User: A tryptophan on a β-strand marks this site on a DUF559 domain-containing protein from an unclassified Phenylobacterium.

The target is: MPRNASTAQARSLRARQTNAEAYLWAALRNRQLGGWKWRRRVGIGPFVVDFLCIEARLVIELDGAGHAERRDHDALRTAMLAAHRLRVIRFWNHVVFEGRESVCDAILAACDGERGAAPSP

The starting minibinder is: QYRIEIERANGLWFVNVYMLDAKSKSKKELRKNSPPIEMYGFTNEDDAKKKLRILKKLYKKLLR

The two are predicted to dock like this:
């Protein structure tokens, strides 16, 4: 164990402060957002999704900027999630850092829209 | 089949992907009964437009 915690401390603090997942989770946990229950890092088939709200049938995924190679993988994940009757909203990490309130408003609207989208006779 | 649209909502720009049947009804009816299966949120319109073009190209291949 290094006696100088400066590097390890800085790495730990930077990971928490720059980790978009932790930043968004702080707003989602404990039913803080509209009373909806969110879970983190949930396995669905061969994939692990960042956040899941079972009641709203909604998945949130956070992506690093500029990852073009993930486009095809995103389509496959979307198709698999749709087969499980799950929708997905994706945000880049910087969007979460720059506008978490707007992100949360959009997530809540999507959750509430699920209730308003209930099947008609 | 897929329909892809840009939307301004909640202070963000969204690119929404909707799944359509081969016997698709009007776009308005589908949005009412079928929420988008996939949404991408951006802080600016230019990034959303770039993603829209990418997704249209990708899903165009899937529709063939």
């Amino acid at each position: 164990m290094p006696r100088n915690a400066s590097t390890a401390q800085a790495r730990s603090l930077r990971a928490r402060q720059t980790n978009a997942e932790a930043y968004l989770w702080a707003a989602l946990r404990n039913r803080q957002l509209g009373g909806w229950k969110w879970r983190r890092r949930v396995g669905i088939g061969p994939f692990v999704v960042d956040f899941l709200c079972i009641e709203a049938r909604l998945v949130i995924e956070l992506d690093g900027a500029g990852h073009a190679e993930r486009r095809d993988h995103d389509a496959l994940r979307t198709a698999m999630l749709a087969a499980h009757r799950l929708r997905v909203i994706r945000f880049w990490n910087h969007v979460v850092f720059e506008g978490r309130e707007s992100v949360c408003d959009a997530i809540l609207a999507a959750c509430d829209g699920e209730r308003g989208a209930a099947p008609s006779p | 089949q897929y329909r892809i649209e840009i939307e301004r909502a909640n202070g963000l720009w969204f690119v929404n992907v909707y799944m359509l049947d081969a016997k698709s009804k009007s776009k308005k009816e589908l949005r009412k009964n079928s929420p988008p299966i996939e949404m991408y949120g951006f802080t600016n319109e230019d990034d959303a437009k770039k993603k829209l073009r990418i997704l249209k190209k990708l899903y165009k291949k899937l529709l063939r």

How do they fit together?

Reply: Every structure and binding outcome here is a computational prediction, not a measurement. The binder's third strand pairs with the target's Val88 and Arg90, beside that tryptophan, Trp92. The binder has 64 residues; in what follows, higher numbers are the target's and the rest the binder's. The starting sequence is the first working design.

User: What is the expected outcome of M39Y/G41M/I54W?

Reply: Binding is likely much impaired. The binder's Met39 and Gly41 supply backbone hydrogen bonds to the target strand, while Ile54, in helix 2, grazes Arg71. The edited design has no reliable pose, and no single edit can be blamed.

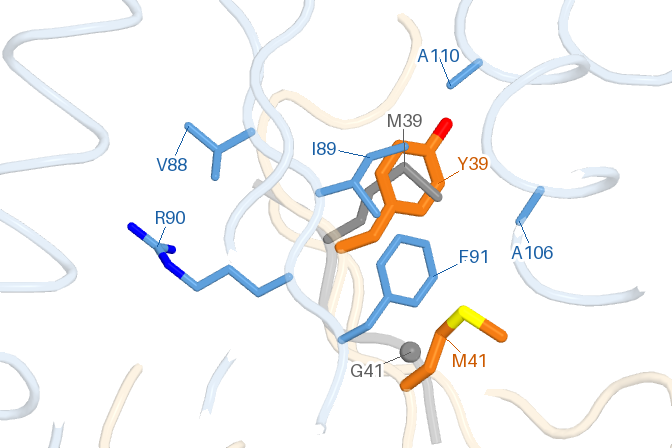
M39Y/G41M near target Val88, Ile89 and Arg90, with old side chains gray, new ones orange and target residues blue. Dashes in these pictures mark polar contacts in a single prediction; the discussion ignores those that don't recur across predictions.

User: Is the L12I/F42Y/Y59H design a better binder?

Reply: No, it is predicted to be far poorer. Beforehand, Leu12 rests against the target's Ser102 and Val103, Phe42 meets Trp92, and Tyr59 brushes Ala75. Although two edits are chemically conservative, the binder can no longer be placed with confidence.

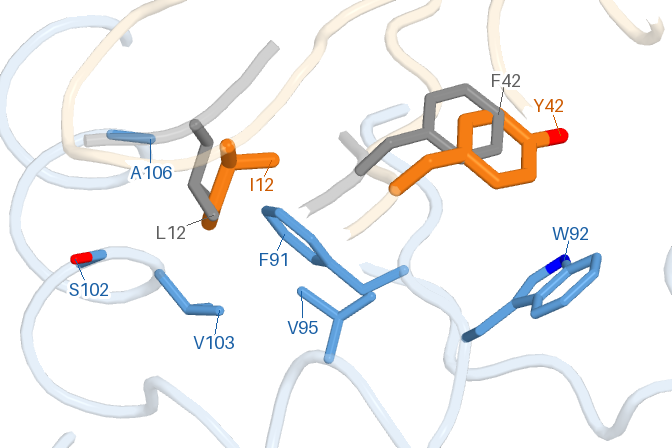
L12I/F42Y near target Trp92, Ser102 and Val103.

User: Does E38D/F42K raise, lower or preserve binding?

Reply: It lowers predicted binding. On strand 3, the shorter Asp38 keeps the hydrogen bond to target Thr78 and the salt bridge to Arg90, but loses Val88. Lys42 hardly reaches Trp92, where phenylalanine packs. Lost nonpolar contact may explain the decline.

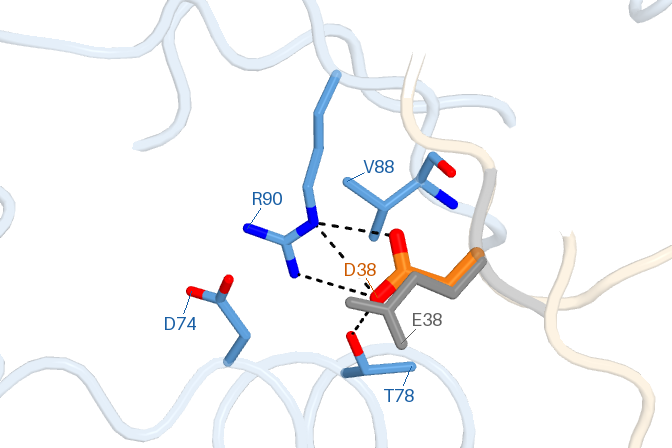
E38D near target Thr78, Val88 and Arg90.

User: How should M39Q/Y40E/K51L fare?

Reply: Likely far worse than the working design, with no dependable pose. Met39 lies against target Ile89, Tyr40 hydrogen-bonds to Arg90, and both Tyr40 and Lys51 touch Trp92. More polar strand residues may suit this surface poorly, but their effects are not isolated.

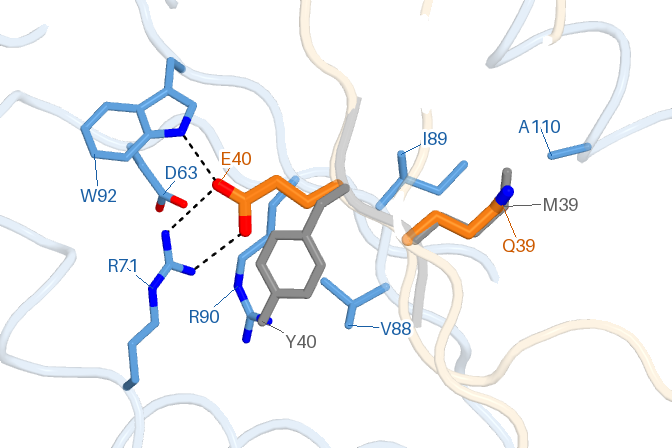
M39Q/Y40E near target Ile89, Arg90 and Trp92.

User: Does F14T/I54E/Y59L make a better binder?

Reply: No, a poorer one is predicted. On strand 2, the small, polar Thr14 loses phenylalanine's contacts with target Phe91 and Ala106, while Leu59 loses a light touch on Ala75. A new salt bridge from Glu54 to Arg71 apparently cannot compensate.

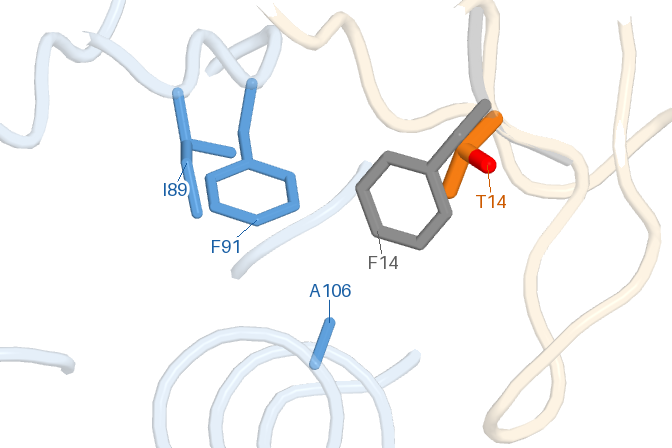
F14T near target Phe91 and Ala106.

User: What does N33D/M39F/T43S do to binding?

Reply: It sharply lowers computed binding. Loop residue 33 stays off the target, Phe39 keeps methionine's strand pairing and Ile89 contact, and Ser43 trades packing against Val95 for a hydrogen bond to Glu98. These contacts do not explain so large a drop.

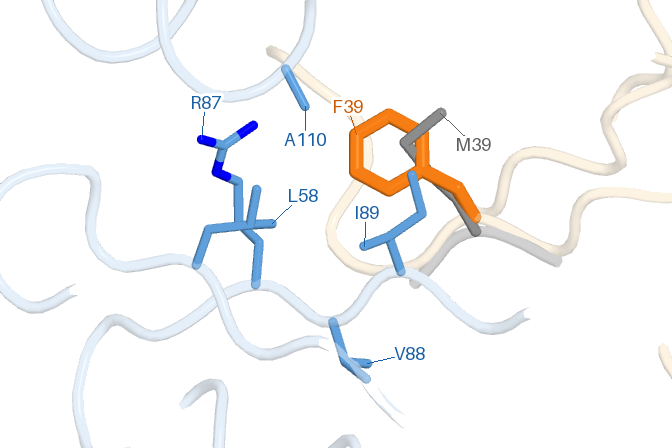
M39F near target Val88, Ile89 and Ala110.

User: What is the outlook for L12F/G41A?

Reply: Binding is likely much impaired. Both edits add bulk, one beside the target's Ser102 and Val103, the other where the backbone pairs with Arg90. Crowding is possible, but there is no trustworthy pose to confirm it.

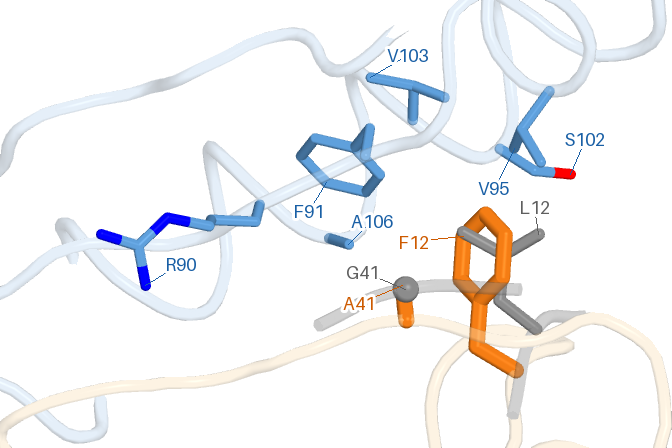
L12F/G41A near target Arg90, Ser102 and Val103.

User: Is F14V/F42A better than the working design?

Reply: No, it is predicted to bind far more weakly. Val14 loses the target's Phe91 and Ala106, Ala42 only skims Trp92 and Val95, and Leu12 comes off Val103. Removing both rings probably strips away too much hydrophobic packing.

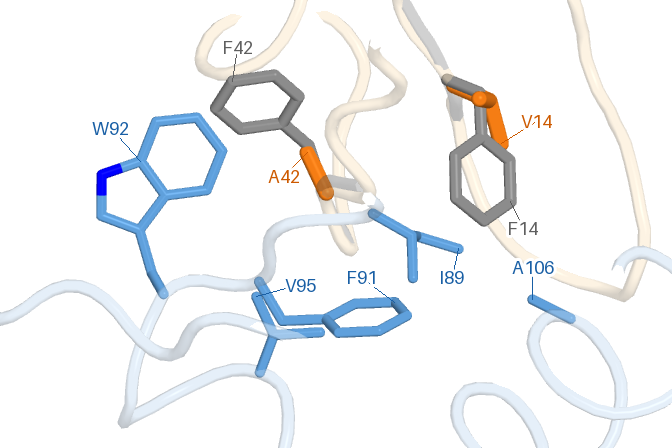
F14V/F42A near target Phe91, Trp92 and Ala106.

User: Does N10H/Y40N raise, lower or preserve binding?

Reply: It raises predicted binding, and this becomes the working design. In its loop, His10 keeps asparagine's backbone hydrogen bond to target Ser102 and its packing against Asp105 and Ala106. Asn40 gives up tyrosine's Arg90 hydrogen bond and Trp92 contact. Elsewhere, Phe14 gains Ile89 and Asp47 gains Trp92, so the interface may settle more favorably, though neither edit can be credited alone.

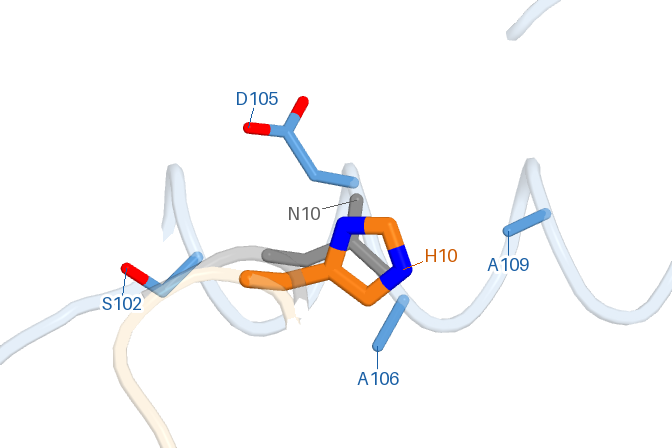
N10H near target Ser102, Asp105 and Ala106.

User: What is expected of F14L/M19Q?

Reply: Binding is likely comparable, so the working design stays. Leu14 loses the ring's contacts with target Ile89, Phe91 and Ala106, Gln19 loses a faint touch on Ala82, and His10 picks up Ala109. The ring seems dispensable in this setting.

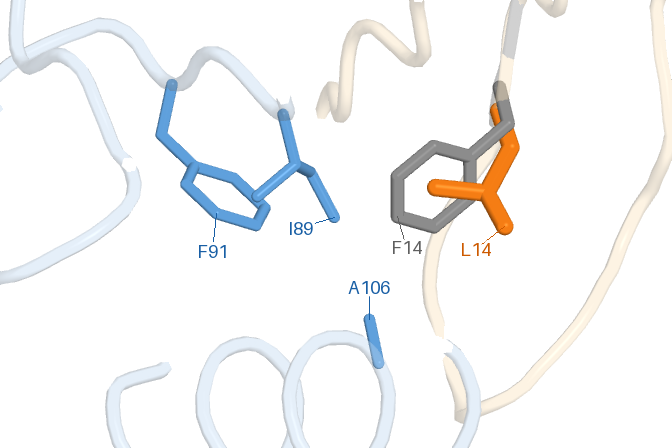
F14L near target Ile89, Phe91 and Ala106.

User: Is E38S/D47E/Y59F a better binder?

Reply: No, the predictions are on par. Ser38 forfeits the salt bridge to target Arg90 and the hydrogen bond to Thr78, and Glu47 loosens from Trp92. Phe59 adds Thr78 to its Ala75 contact, which may offset those losses.

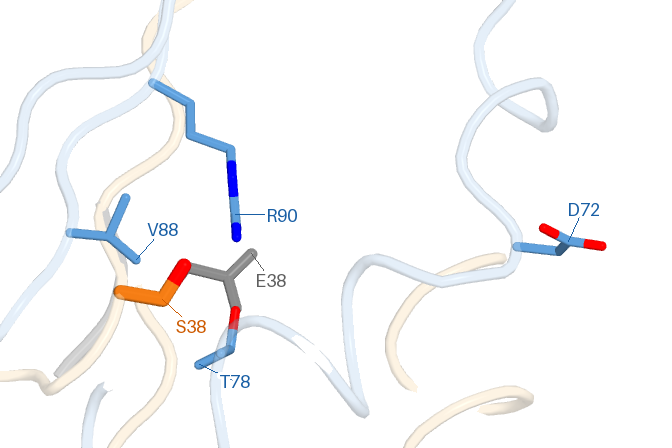
E38S near target Thr78, Val88 and Arg90.

User: How does F14I/D47E affect binding?

Reply: It preserves modelled binding, and the edits are not kept. Of phenylalanine's contacts, Ile14 retains only a trace with target Ala106, while Glu47 meets Trp92 as aspartate does. Again, a sizeable aliphatic residue seems acceptable at position 14.

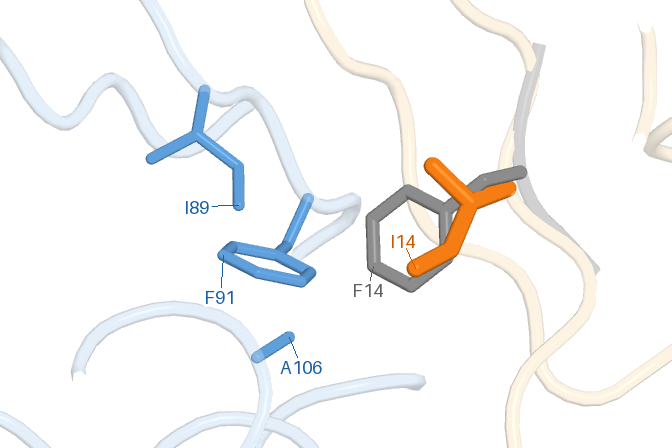
F14I near target Ile89, Phe91 and Ala106.

User: What is the expected outcome of G11K/T43L/L58A?

Reply: Binding is likely improved, making this the working design. Loop residue Leu43 keeps threonine's contact with target Val95 and also reaches Glu98. Positions 11 and 58 merely brush Ser102 and Ala75, respectively, before and after. Leucine's longer nonpolar side chain is a plausible contributor, but no design isolates it.

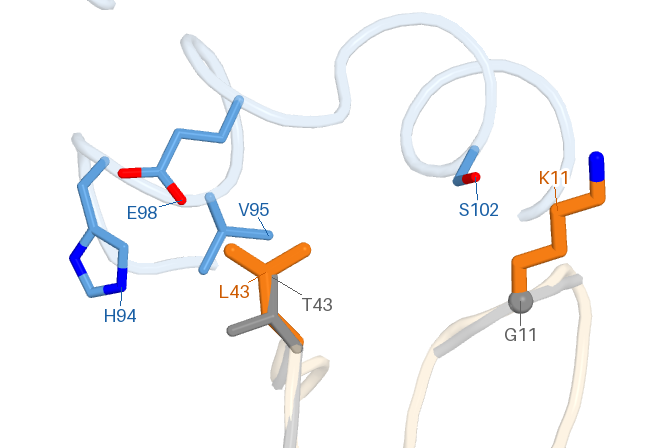
G11K/T43L near target Val95, Glu98 and Ser102.

User: Does L12Q/F14M/P36E bind better than that?

Reply: No, far worse by prediction, with no convincing pose. Leu12 and Phe14 cover a largely nonpolar target patch including Phe91, Val103 and Ala106, whereas Pro36 only grazes Arg87. Polar glutamine may suit that patch badly, and losing proline may loosen the loop.

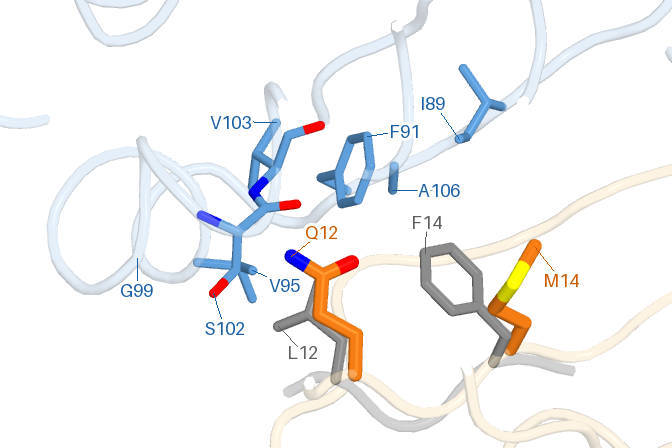
L12Q/F14M laid onto the earlier design's pose, near target Phe91, Val103 and Ala106.

User: Does D47F/Y59V raise, lower or preserve binding?

Reply: It lowers expected binding. Both edits sit in helix 2. Phe47 maintains the contact with target Trp92, but Val59 loses tyrosine's hold on Ala75 and Thr78, and Leu62 leaves Ala75 and Leu76. Valine may be too short to bridge the two helices.

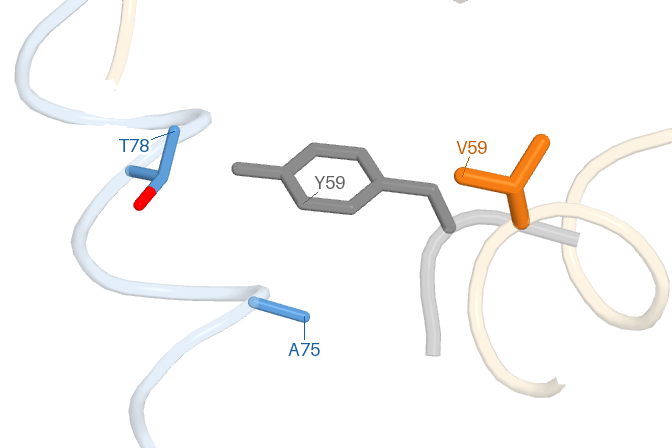
Y59V near target Ala75 and Thr78.

User: How should F14L/G41M/F42L fare?

Reply: Binding is likely impaired. Leu14 vacates target Ile89, Phe91 and Ala106; Met41 reaches them and Val103 while retaining its backbone pairing with Arg90. Leu42 still meets Trp92. A side chain can therefore fit at 41, but Glu38 loses Val88 and Lys51 loses a salt bridge to Asp74, suggesting a costly shift elsewhere.

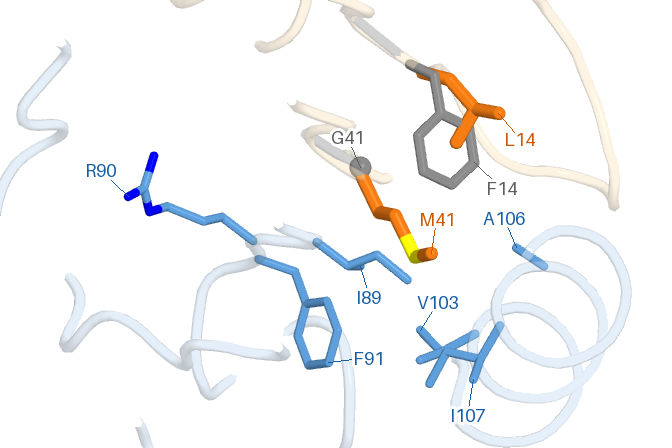
F14L/G41M near target Ile89, Phe91, Val103 and Ala106.

User: Is M19R/D21P/P35L a better binder?

Reply: No, it is computed to be on par. Loop residue Leu35 keeps proline's contact with target Arg87 and adds Gly113, Glu114 and Ala117. Arg19 only skims Ala82, like methionine, and position 21 remains off the interface. The extra contact brings no evident net gain.

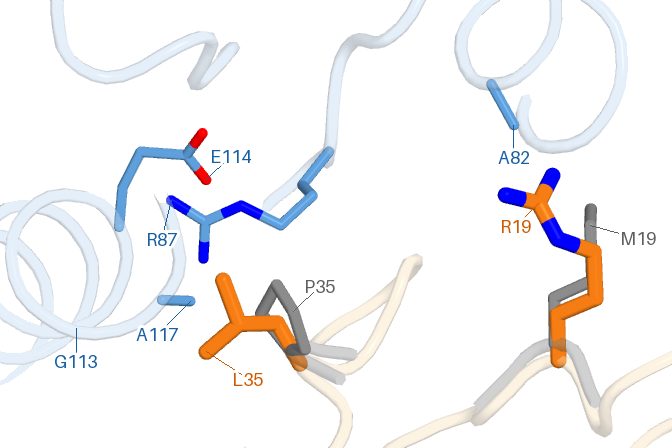
M19R/P35L near target Ala82, Arg87 and Glu114.

User: Which design is best overall?

Reply: The one carrying N10H/Y40N and G11K/T43L/L58A. It has a confidently modelled interface and is predicted to bind far better than the start.

Its sequence is: QYRIEIERAHKLWFVNVYMLDAKSKSKKELRKNSPPIEMNGFLNEDDAKKKLRILKKAYKKLLR

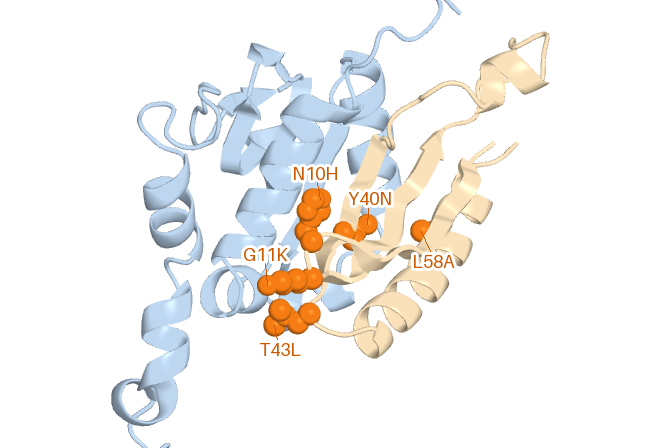
The final complex, with the target pale blue, the binder pale orange and side chains that differ from the start as orange spheres.

User: What does this target want from a binder?

Reply: The predictions favor a strand whose backbone, at binder positions 37, 39 and 41, pairs with the target's Val88 and Arg90. Around it they favor hydrophobic packing: Leu12 against Val103, Met39 against Ile89, Phe42 against Trp92, Leu43 against Val95, and an aromatic ring at 59 against Ala75 and Thr78. His10 holds Ser102 through a backbone hydrogen bond. Position 14 accepts phenylalanine, leucine or isoleucine, and the side-chain bonds from 38 and 40 to Arg90 appear negotiable.

They disfavor designs that shrink 14 to threonine or valine, put a ring at 39, remove the ring at 59, or replace Leu12, Gly41 or Phe42. Each of those edits comes alongside others, so the individual cautions remain inferences.